Q: What surface of the target does this antibody Fv cover? The target is an acyl carrier protein: MNTHDSSLGDGTGGGRPTAEEIQRFLAEHVSGMAGLPVGQVDVSAPIASFGIDSVHAIELVVTMEEWLGIPLPDNLPWSHPTIEMIAKELGTGEPPSEMSA
The starting heavy and light chains are: VH: EVQLVQSGAEVKKPGESLKISCKGSGYTFTDYTIGWVRQMPGKGLEWMGIILRVAFSARYSPSFQGQVTISADKSITTAYLQWSSLKASDTAMYYCARIDESRGRLRLYWGQGTLVTVSS VL: DIVMTQTPLSSPVTLGQPASISCRSSQSLLKLYGGDLLSWLQQRPGQPPRLLIYKASNRLSGVPDRFSGSGAGTDFTLKISRVEAEDVGVYYCMQTLVVLYTFGGGTKVEIK

Co-folded model of the target and the binder:
């Protein structure tokens, strides 16, 4: 089961999260870190604009790894500085080659 | 008050294993990242690595990756620094520090240090 | 890795006179929306380090106003306007822009 996981008969709910689901997950966590209502987290804004320091940025990566069940590179919030960019990258069902570290 | 109390000084021989500890009190242990800093005799400070509050996932500086293990036990509010096989070059003072970084504001709370002496 | 270079390595100073310590980073420490993420620490003989200044110029509570930090980008300075006996020790700059943090090599301040 793979991108070929789209071949499961139960739809995509049992497979990898969609970009939209990843955006919601990230927006909720950034909301908590920044002290903002989740509806005020602009997914197209740089994550750094919410005052998230380097330790918290790494924690965000680790939180995503636990949720997704795949390894992610620590530099992800710098290489993809917005929630929208991270979600688009991961929502394809494969991590980028740099993320396979 | 926030306190980090480290285990006592160690005198070891090359090839021996060692695990030193840093016990936190006066705060919720699982809310903060702990880091380890080495200071070789007469030398400066070097960050060795950190243990994140999230999943207690460790991150190491490049020169320490594979050389030490950083871990924690939340049930006794303690972080650890561990060697499987000590070298004479591991002789140093080791500090733990609680990292509190929020909205660009930094605070560090330090342990008293653990002197490790490794000699043949 | 961000390399932090301090000068001088040793700063002997007459009691009551100023001291100035330079720190240069291998890349800009300016964080978008966050300022210059450079800190200064003091280590007195036989003691753990102590944070003095964060974000280039912000003194922590309890740090005397004779300590001041300045600079931006890659070049930073710690000044002690009038050195006192209690200021003897080693001073380190430290970047906090990326994990893991890195220290400068240290500057020993001593009374001559």
């Amino acid at each position: 089961m793979n991108t070929h996981d789209s071949s499961l008969g139960d739809g995509t709910g049992g497979g990898r999260p969609t970009a939209e689901e990843i955006q919601r997950f990230l927006a909720e966590h950034v909301s908590g870190m920044a002290g903002l209502p989740v509806g005020q987290v602009d997914v197209s804004a740089p994550i750094a604009s919410f005052g998230i320091d380097s330790v918290h940025a790494i924690e965000l990566v680790v939180t995503m790894e636990e949720w997704l069940g795949i390894p992610l590179p620590d530099n992800l919030p710098w290489s993809h500085p917005t929630i929208e960019m991270i979600a688009k990258e991961l929502g394809t069902g494969e991590p980028p080659s740099e993320m396979s570290a | 008050e926030v306190q980090l109390v480290q285990s006592g000084a160690e005198v070891k021989k090359p090839g021996e294993s060692l695990k030193i500890s840093c016990k936190g009190s006066g705060y919720t242990f699982t809310d903060y990242t702990i880091g380890w800093v080495r200071q070789m005799p007469g030398k400066g400070l070097e960050w060795m690595g950190i243990i994140l509050r999230v999943a207690f996932s460790a991150r190491y500086s490049p020169s320490f990756q594979g050389q030490v293990t950083i871990s924690a036990d939340k049930s006794i509010t303690t972080a650890y620094l561990q060697w499987s096989s000590l070298k004479a070059s591991d002789t140093a003072m080791y500090y733990c520090a609680r990292i509190d970084e929020s909205r660009g504001r930094l605070r560090l709370y330090w342990g008293q240090g653990t002197l490790v002496t490794v000699s043949s | 890795d961000i390399v932090m270079t301090q000068t001088p390595l040793s700063s002997p100073v007459t009691l009551g006179q100023p001291a100035s310590i330079s720190c240069r980073s291998s890349q800009s420490l300016l964080k978008l929306y966050g300022g210059d993420l450079l800190s200064w620490l003091q280590q007195r003989p036989g003691q753990p380090p102590r944070l003095l200044i964060y974000k280039a110029s912000n003194r922590l509570s309890g740090v005397p106003d004779r300590f001041s930090g300045s600079g931006a980008g890659t070049d930073f300075t710690l000044k002690i306007s009038r050195v006192e006996a209690e200021d003897v020790g080693v001073y380190y700059c430290m970047q906090t822009l990326v994990v893991l943090y890195t220290f400068g090599g240290g500057t020993k301040v001593e009374i001559k």

A: It covers a loop around P46 to D53, the following helix from S54 to E66, and D74 beyond, a mixture of acidic and hydrophobic side chains. All structures and outcomes here are computed, with rankings drawn from modelled interfaces rather than measurements. Numbering is sequential along each chain, and antibody residues are marked heavy or light.

Q: How does the first step, heavy T33M/S102G with light Y33L, compare with the start?

A: It ranks lower, so the start remains the template, the best design so far. There, heavy T33 hydrogen-bonds to target E59, light Y33 rests against target P46, A48 and S49, and heavy S102 has no stable contact. The variant cannot be placed reliably, and no single replacement can be blamed.

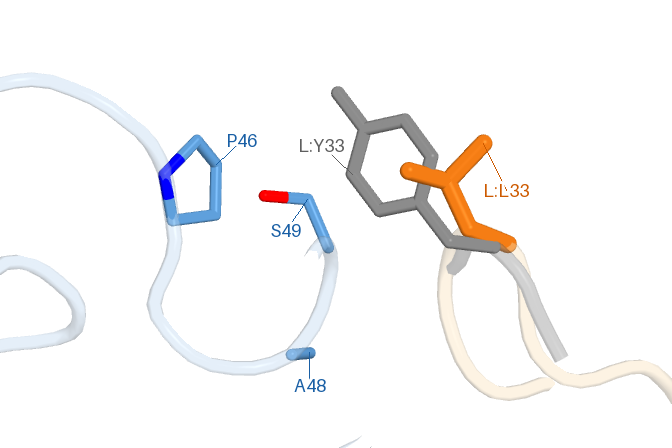
Light Y33L near target P46, A48 and S49, with the old side chain gray, the new one orange and target residues blue. Each close-up shows one of several predicted models, with close polar atoms joined by dashes; the text follows the consensus of the predictions, so the two can differ.

Q: What about heavy R59Q with light Y101L?

A: Predicted affinity decreases. Heavy R59, in CDR-H2, forms a salt bridge with target D74, while light Y101, in CDR-L3, lies against target V55. Glutamine lacks the charge and leucine the ring, but the new binding geometry is uncertain.

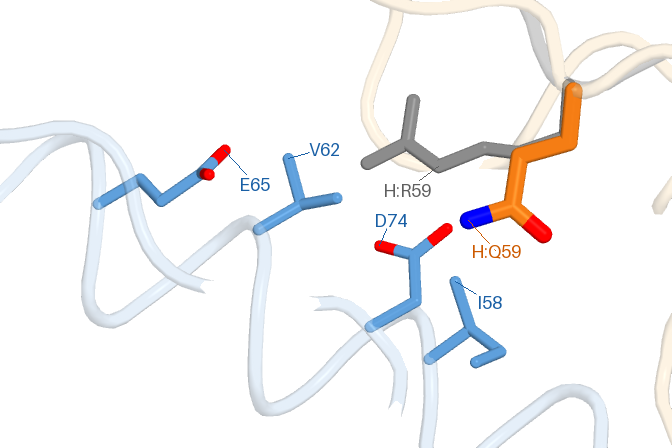
Heavy R59Q, overlaid on the template's pose, near target I58, V62, E65 and D74.

Q: And heavy R59Y alone?

A: This is expected to be a weaker binder, and its placement is unresolved. Neither tyrosine nor glutamine can form the salt bridge to target D74, which suggests that positive charge matters here.

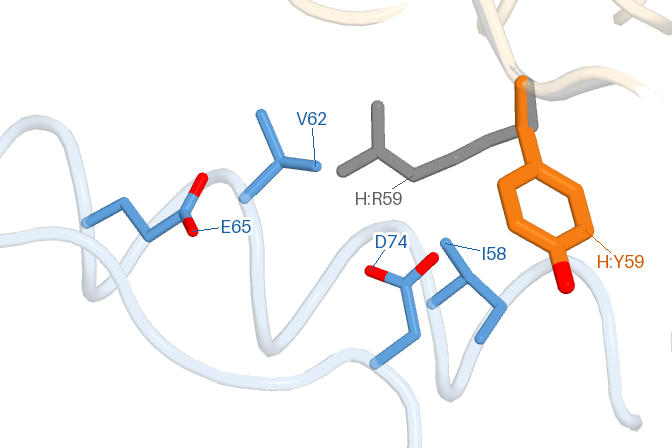
Heavy R59Y, overlaid on the template's pose, near target I58, V62, E65 and D74.

Q: What does light K31I/Y33G do in CDR-L1?

A: Predicted affinity is about unchanged, and the template stays. Light I31 loses lysine's hydrogen bond to the target I52 backbone, and light G33 only grazes target S49. New contacts may compensate: heavy E101 hydrogen-bonds to target H56, and light L32 meets target P46.

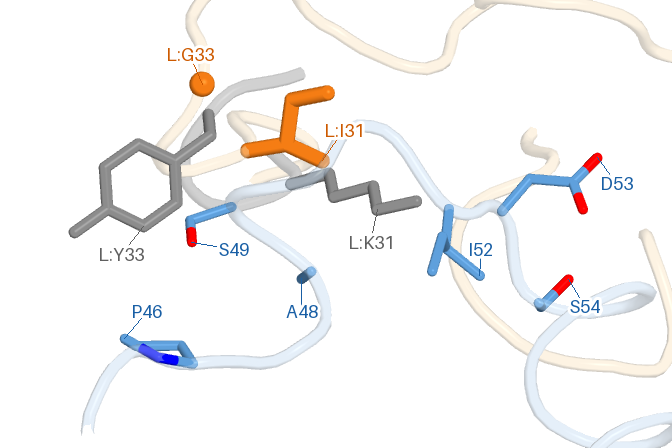
Light K31I/Y33G near target P46, A48, S49 and I52.

Q: And light Y33H?

A: It ranks higher and becomes the template. Of tyrosine's partners, the smaller ring keeps only target S49, so the benefit may arise elsewhere. Heavy L52 now meets target I58, heavy R59 gains a salt bridge to target E65, and heavy E101 hydrogen-bonds to target S54.

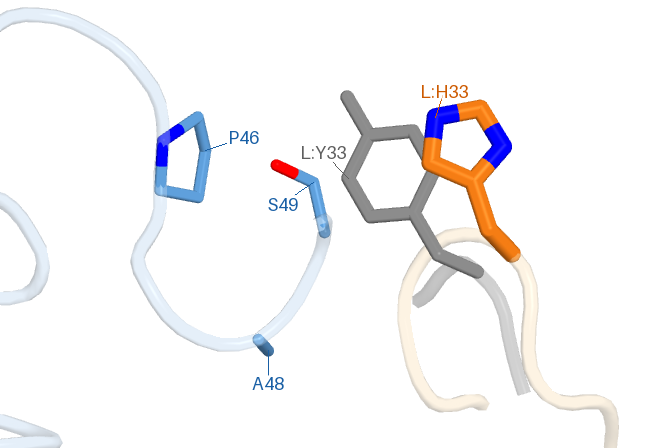
Light Y33H beside target P46, A48 and S49.

Q: How does heavy R103W fare in CDR-H3?

A: Predicted affinity is far lower. The arginine only brushes target A34 and D53, and the variant has no dependable pose, so contacts explain little. Added bulk or lost charge near an acidic surface could be responsible.

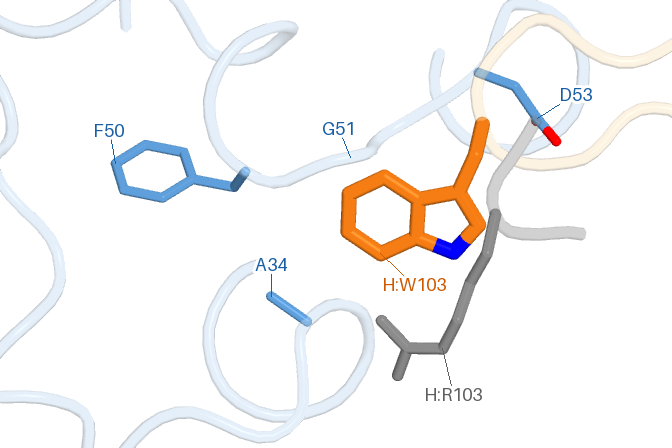
Heavy R103W near target A34, F50, G51 and D53.

Q: What follows from heavy E101T with light L32E/H33Y?

A: Predicted affinity increases, and all three replacements enter the template. Heavy E101 holds a negative charge close to target D53, whereas neutral threonine hydrogen-bonds to D53 and H56. Light E32 gives up leucine's packing against target P46 and S49, which the restored light Y33 covers along with A48. Relief of repulsion is a plausible cause, though this step does not isolate it.

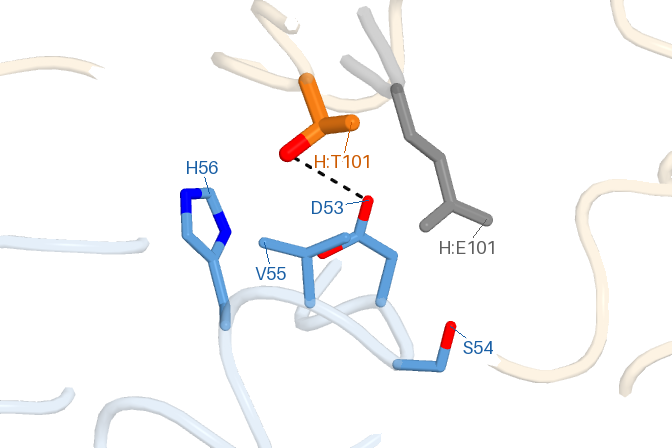
Heavy E101T beside target D53, S54, V55 and H56.

Q: And light K31I/L97D?

A: The pair is superior by the score and is carried forward. Local changes hardly explain why: light I31 touches target A48 as lysine does, and light D97 in CDR-L3 stays peripheral. New backbone hydrogen bonds from heavy R103 and G104 to target M33 may help, although CDR-H2 loses some helix packing.

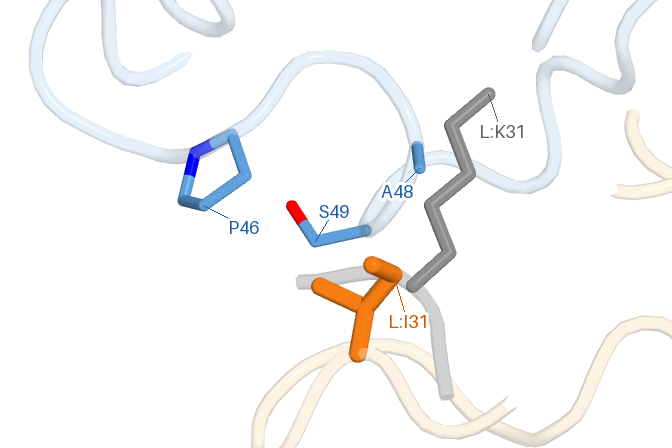
Light K31I near target P46, A48 and S49, with the old binder overlaid on the new pose.

Q: Does light I31Y change anything?

A: It ranks about level and is not kept. Tyrosine reaches target S49 as well as A48, but light L37 and T96 lose their packing against target D53, perhaps cancelling the gain.

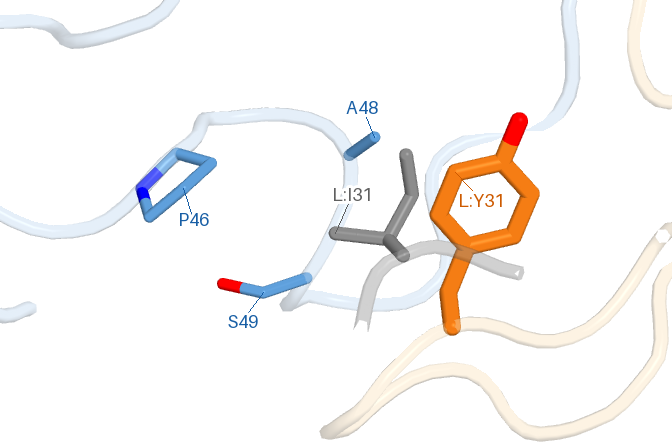
Light I31Y beside target P46, A48 and S49.

Q: What about light K55L in CDR-L2?

A: Predicted affinity is similar, so the template stands. Lysine lies against target G51 and leucine finds no lasting partner, suggesting that this contact contributes little.

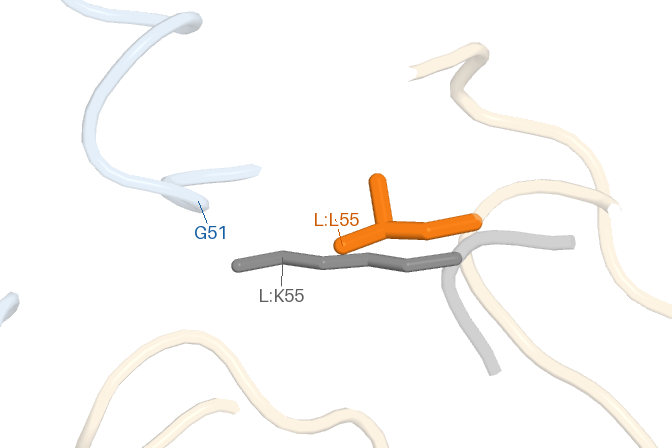
Light K55L near target G51.

Q: And heavy G104S with light Y33L?

A: The ranking holds about steady, and neither is adopted. Heavy S104 trades glycine's backbone hydrogen bond with target M33 for bonds to the A34 and F50 backbone. Light L33 meets target S49, as tyrosine does in this template.

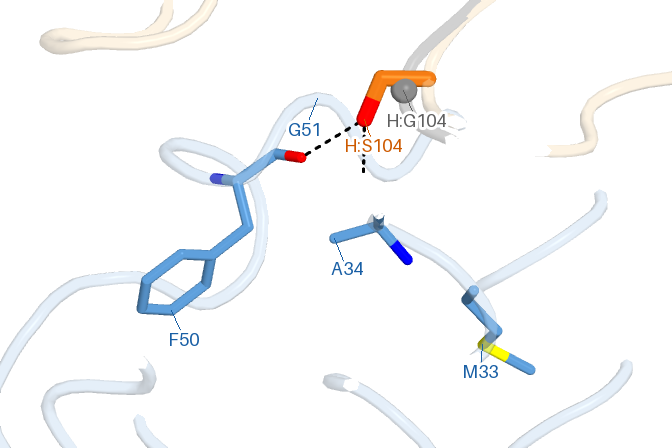
Heavy G104S near target M33, A34, F50 and G51.

Q: How does heavy G104P with light V98L/Y101R compare?

A: It is far inferior by the score. Proline, which has no backbone NH, loses the bond to target M33, while light L98 remains marginal. Light R101 gains a salt bridge to target D53 but sacrifices tyrosine's packing against D53 and V55. The new charge pair does not rescue this combination.

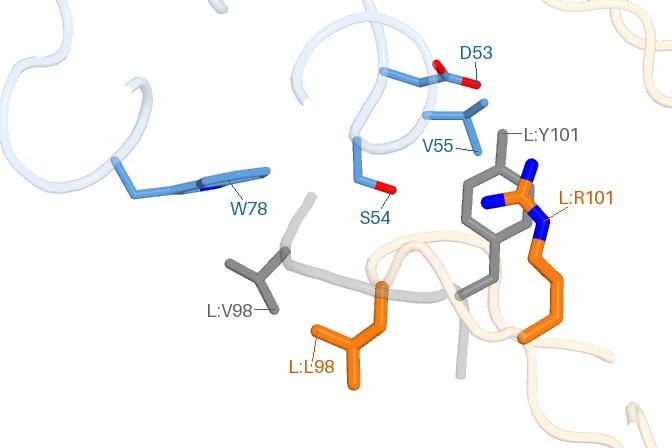
Light V98L/Y101R near target D53, S54, V55 and W78.

Q: What happens with light G34L in CDR-L1?

A: It is expected to be a stronger binder and becomes the template. Glycine merely skims target S49, while leucine settles against A48, G51 and D53, probably filling unused space along the loop. The pose also shifts, exchanging several heavy-chain contacts, so the benefit may not be wholly local.

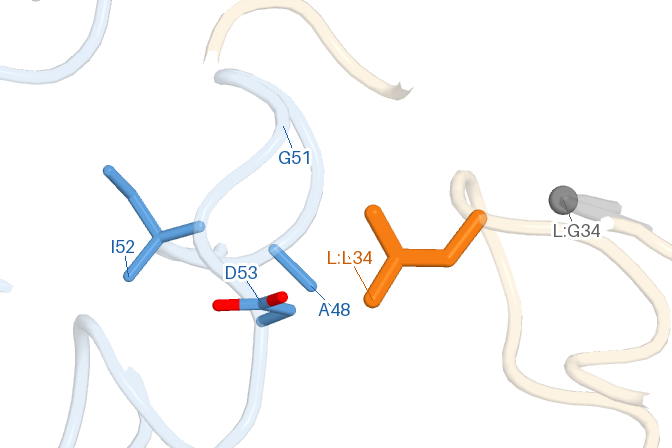
Light G34L near target A48, G51, I52 and D53, with the old binder overlaid on the new pose.

Q: And heavy R53S/S102R with light Y33W?

A: That variant ranks lower. Heavy S53, in CDR-H2, loses arginine's salt bridge to target E59. Heavy R102, like serine, scarcely reaches target H56, and light W33 covers the same residues as tyrosine. The lost bridge is the likeliest cause, though it is not isolated.

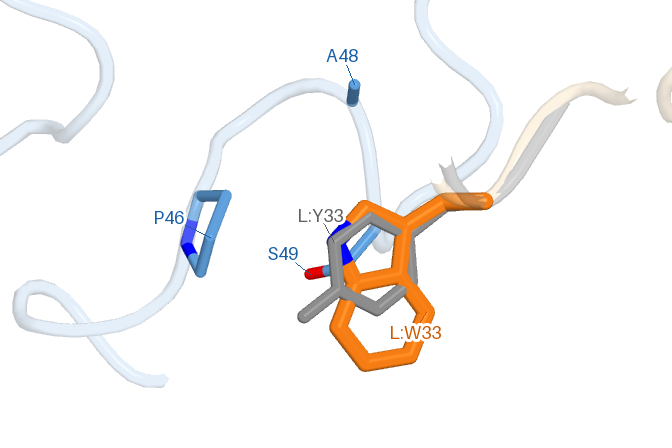
Light Y33W beside target P46, A48 and S49.

Q: What does light V98Q/V99Q do in CDR-L3?

A: Predicted affinity decreases sharply. Light V98 is peripheral, but light V99 nestles against target S54, V55 and I58. Longer, polar glutamine probably suits that largely hydrophobic patch poorly, although the variant's pose is unreliable and both positions change together.

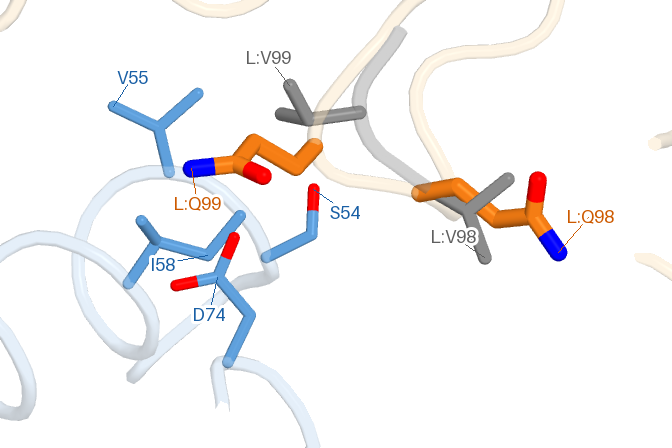
Light V98Q/V99Q, overlaid on the template's pose, near target S54, V55, I58 and D74.

Q: What about light Y33G by itself?

A: Predicted affinity is lower. Packing against target P46, A48 and S49 dwindles to glancing contact, and light L34 loses target D53. The same replacement is tolerated alongside light K31I in the starting design, so the ring's value seems to depend on its surroundings.

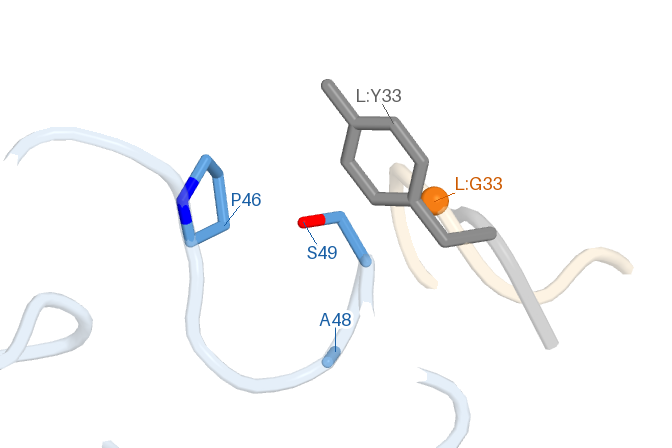
Light Y33G beside target P46, A48 and S49.

Q: And heavy T101E, restoring the starting residue?

A: It ranks far lower. Glutamate makes hydrogen bonds with target S54, V55 and H56, yet puts negative charge beside D53 again. This lone replacement suggests that repulsion outweighs those bonds, and it supports a role for threonine in the earlier gain.

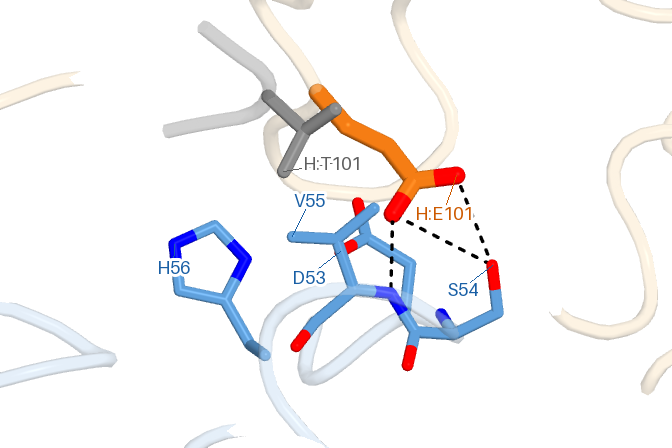
Heavy T101E beside target D53, S54, V55 and H56.

Q: How does light L34N fare?

A: It is inferior by the score. Asparagine hydrogen-bonds to the backbone of target A48 and I52 but loses leucine's packing against D53. Light Y33 also loses target P46 and A48. Since glycine ranks below leucine too, nonpolar bulk appears to suit this position.

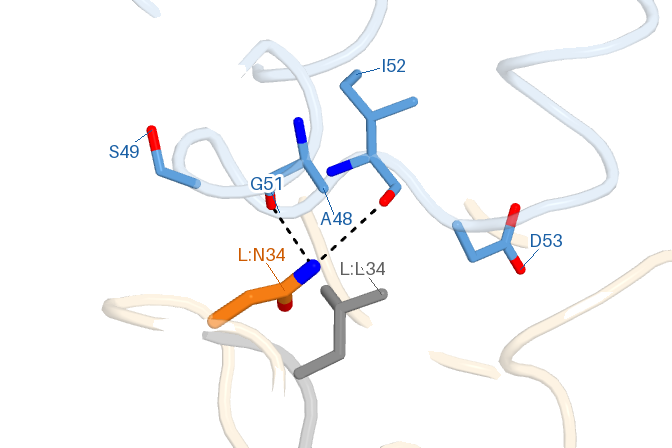
Light L34N near target A48, S49, G51, I52 and D53.

Q: Which design ranks highest overall?

A: The template carrying heavy E101T and light K31I/L32E/G34L/L97D. Its predicted affinity is far higher than the start's, and its interface is modelled with confidence. Its sequence is: VH: EVQLVQSGAEVKKPGESLKISCKGSGYTFTDYTIGWVRQMPGKGLEWMGIILRVAFSARYSPSFQGQVTISADKSITTAYLQWSSLKASDTAMYYCARIDTSRGRLRLYWGQGTLVTVSS VL: DIVMTQTPLSSPVTLGQPASISCRSSQSLLIEYLGDLLSWLQQRPGQPPRLLIYKASNRLSGVPDRFSGSGAGTDFTLKISRVEAEDVGVYYCMQTDVVLYTFGGGTKVEIK

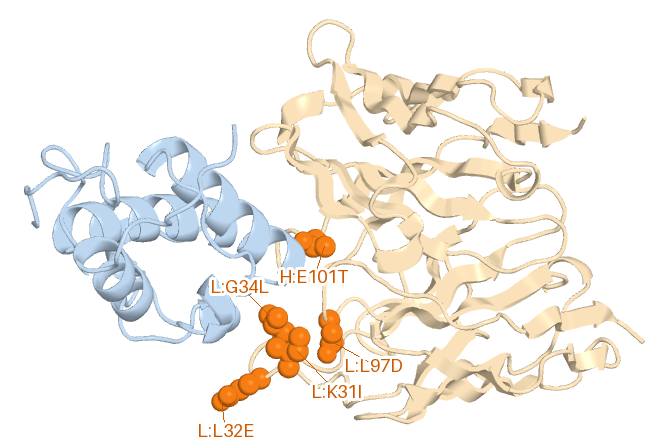
The final complex, with the target pale blue, the binder pale orange and side chains that differ from the start as orange spheres.

Q: What does this target want from a binder?

A: The predictions favor positive charges at heavy 53 and 59, facing target E59 and D74, and a small, neutral hydrogen-bonding residue at heavy 101 beside target D53. Heavy T33 also bonds to target E59, while heavy V54, A55 and S57 line the helix, though those three are never varied.

On the light chain, they favor leucine at 34 and, in this setting, tyrosine at 33 over the target loop, with valine at 99 and tyrosine at 101 against target V55. They disfavor an acid at heavy 101, tryptophan at heavy 103, losing either salt bridge, and trading nonpolar packing for polar side chains, even when extra hydrogen bonds form.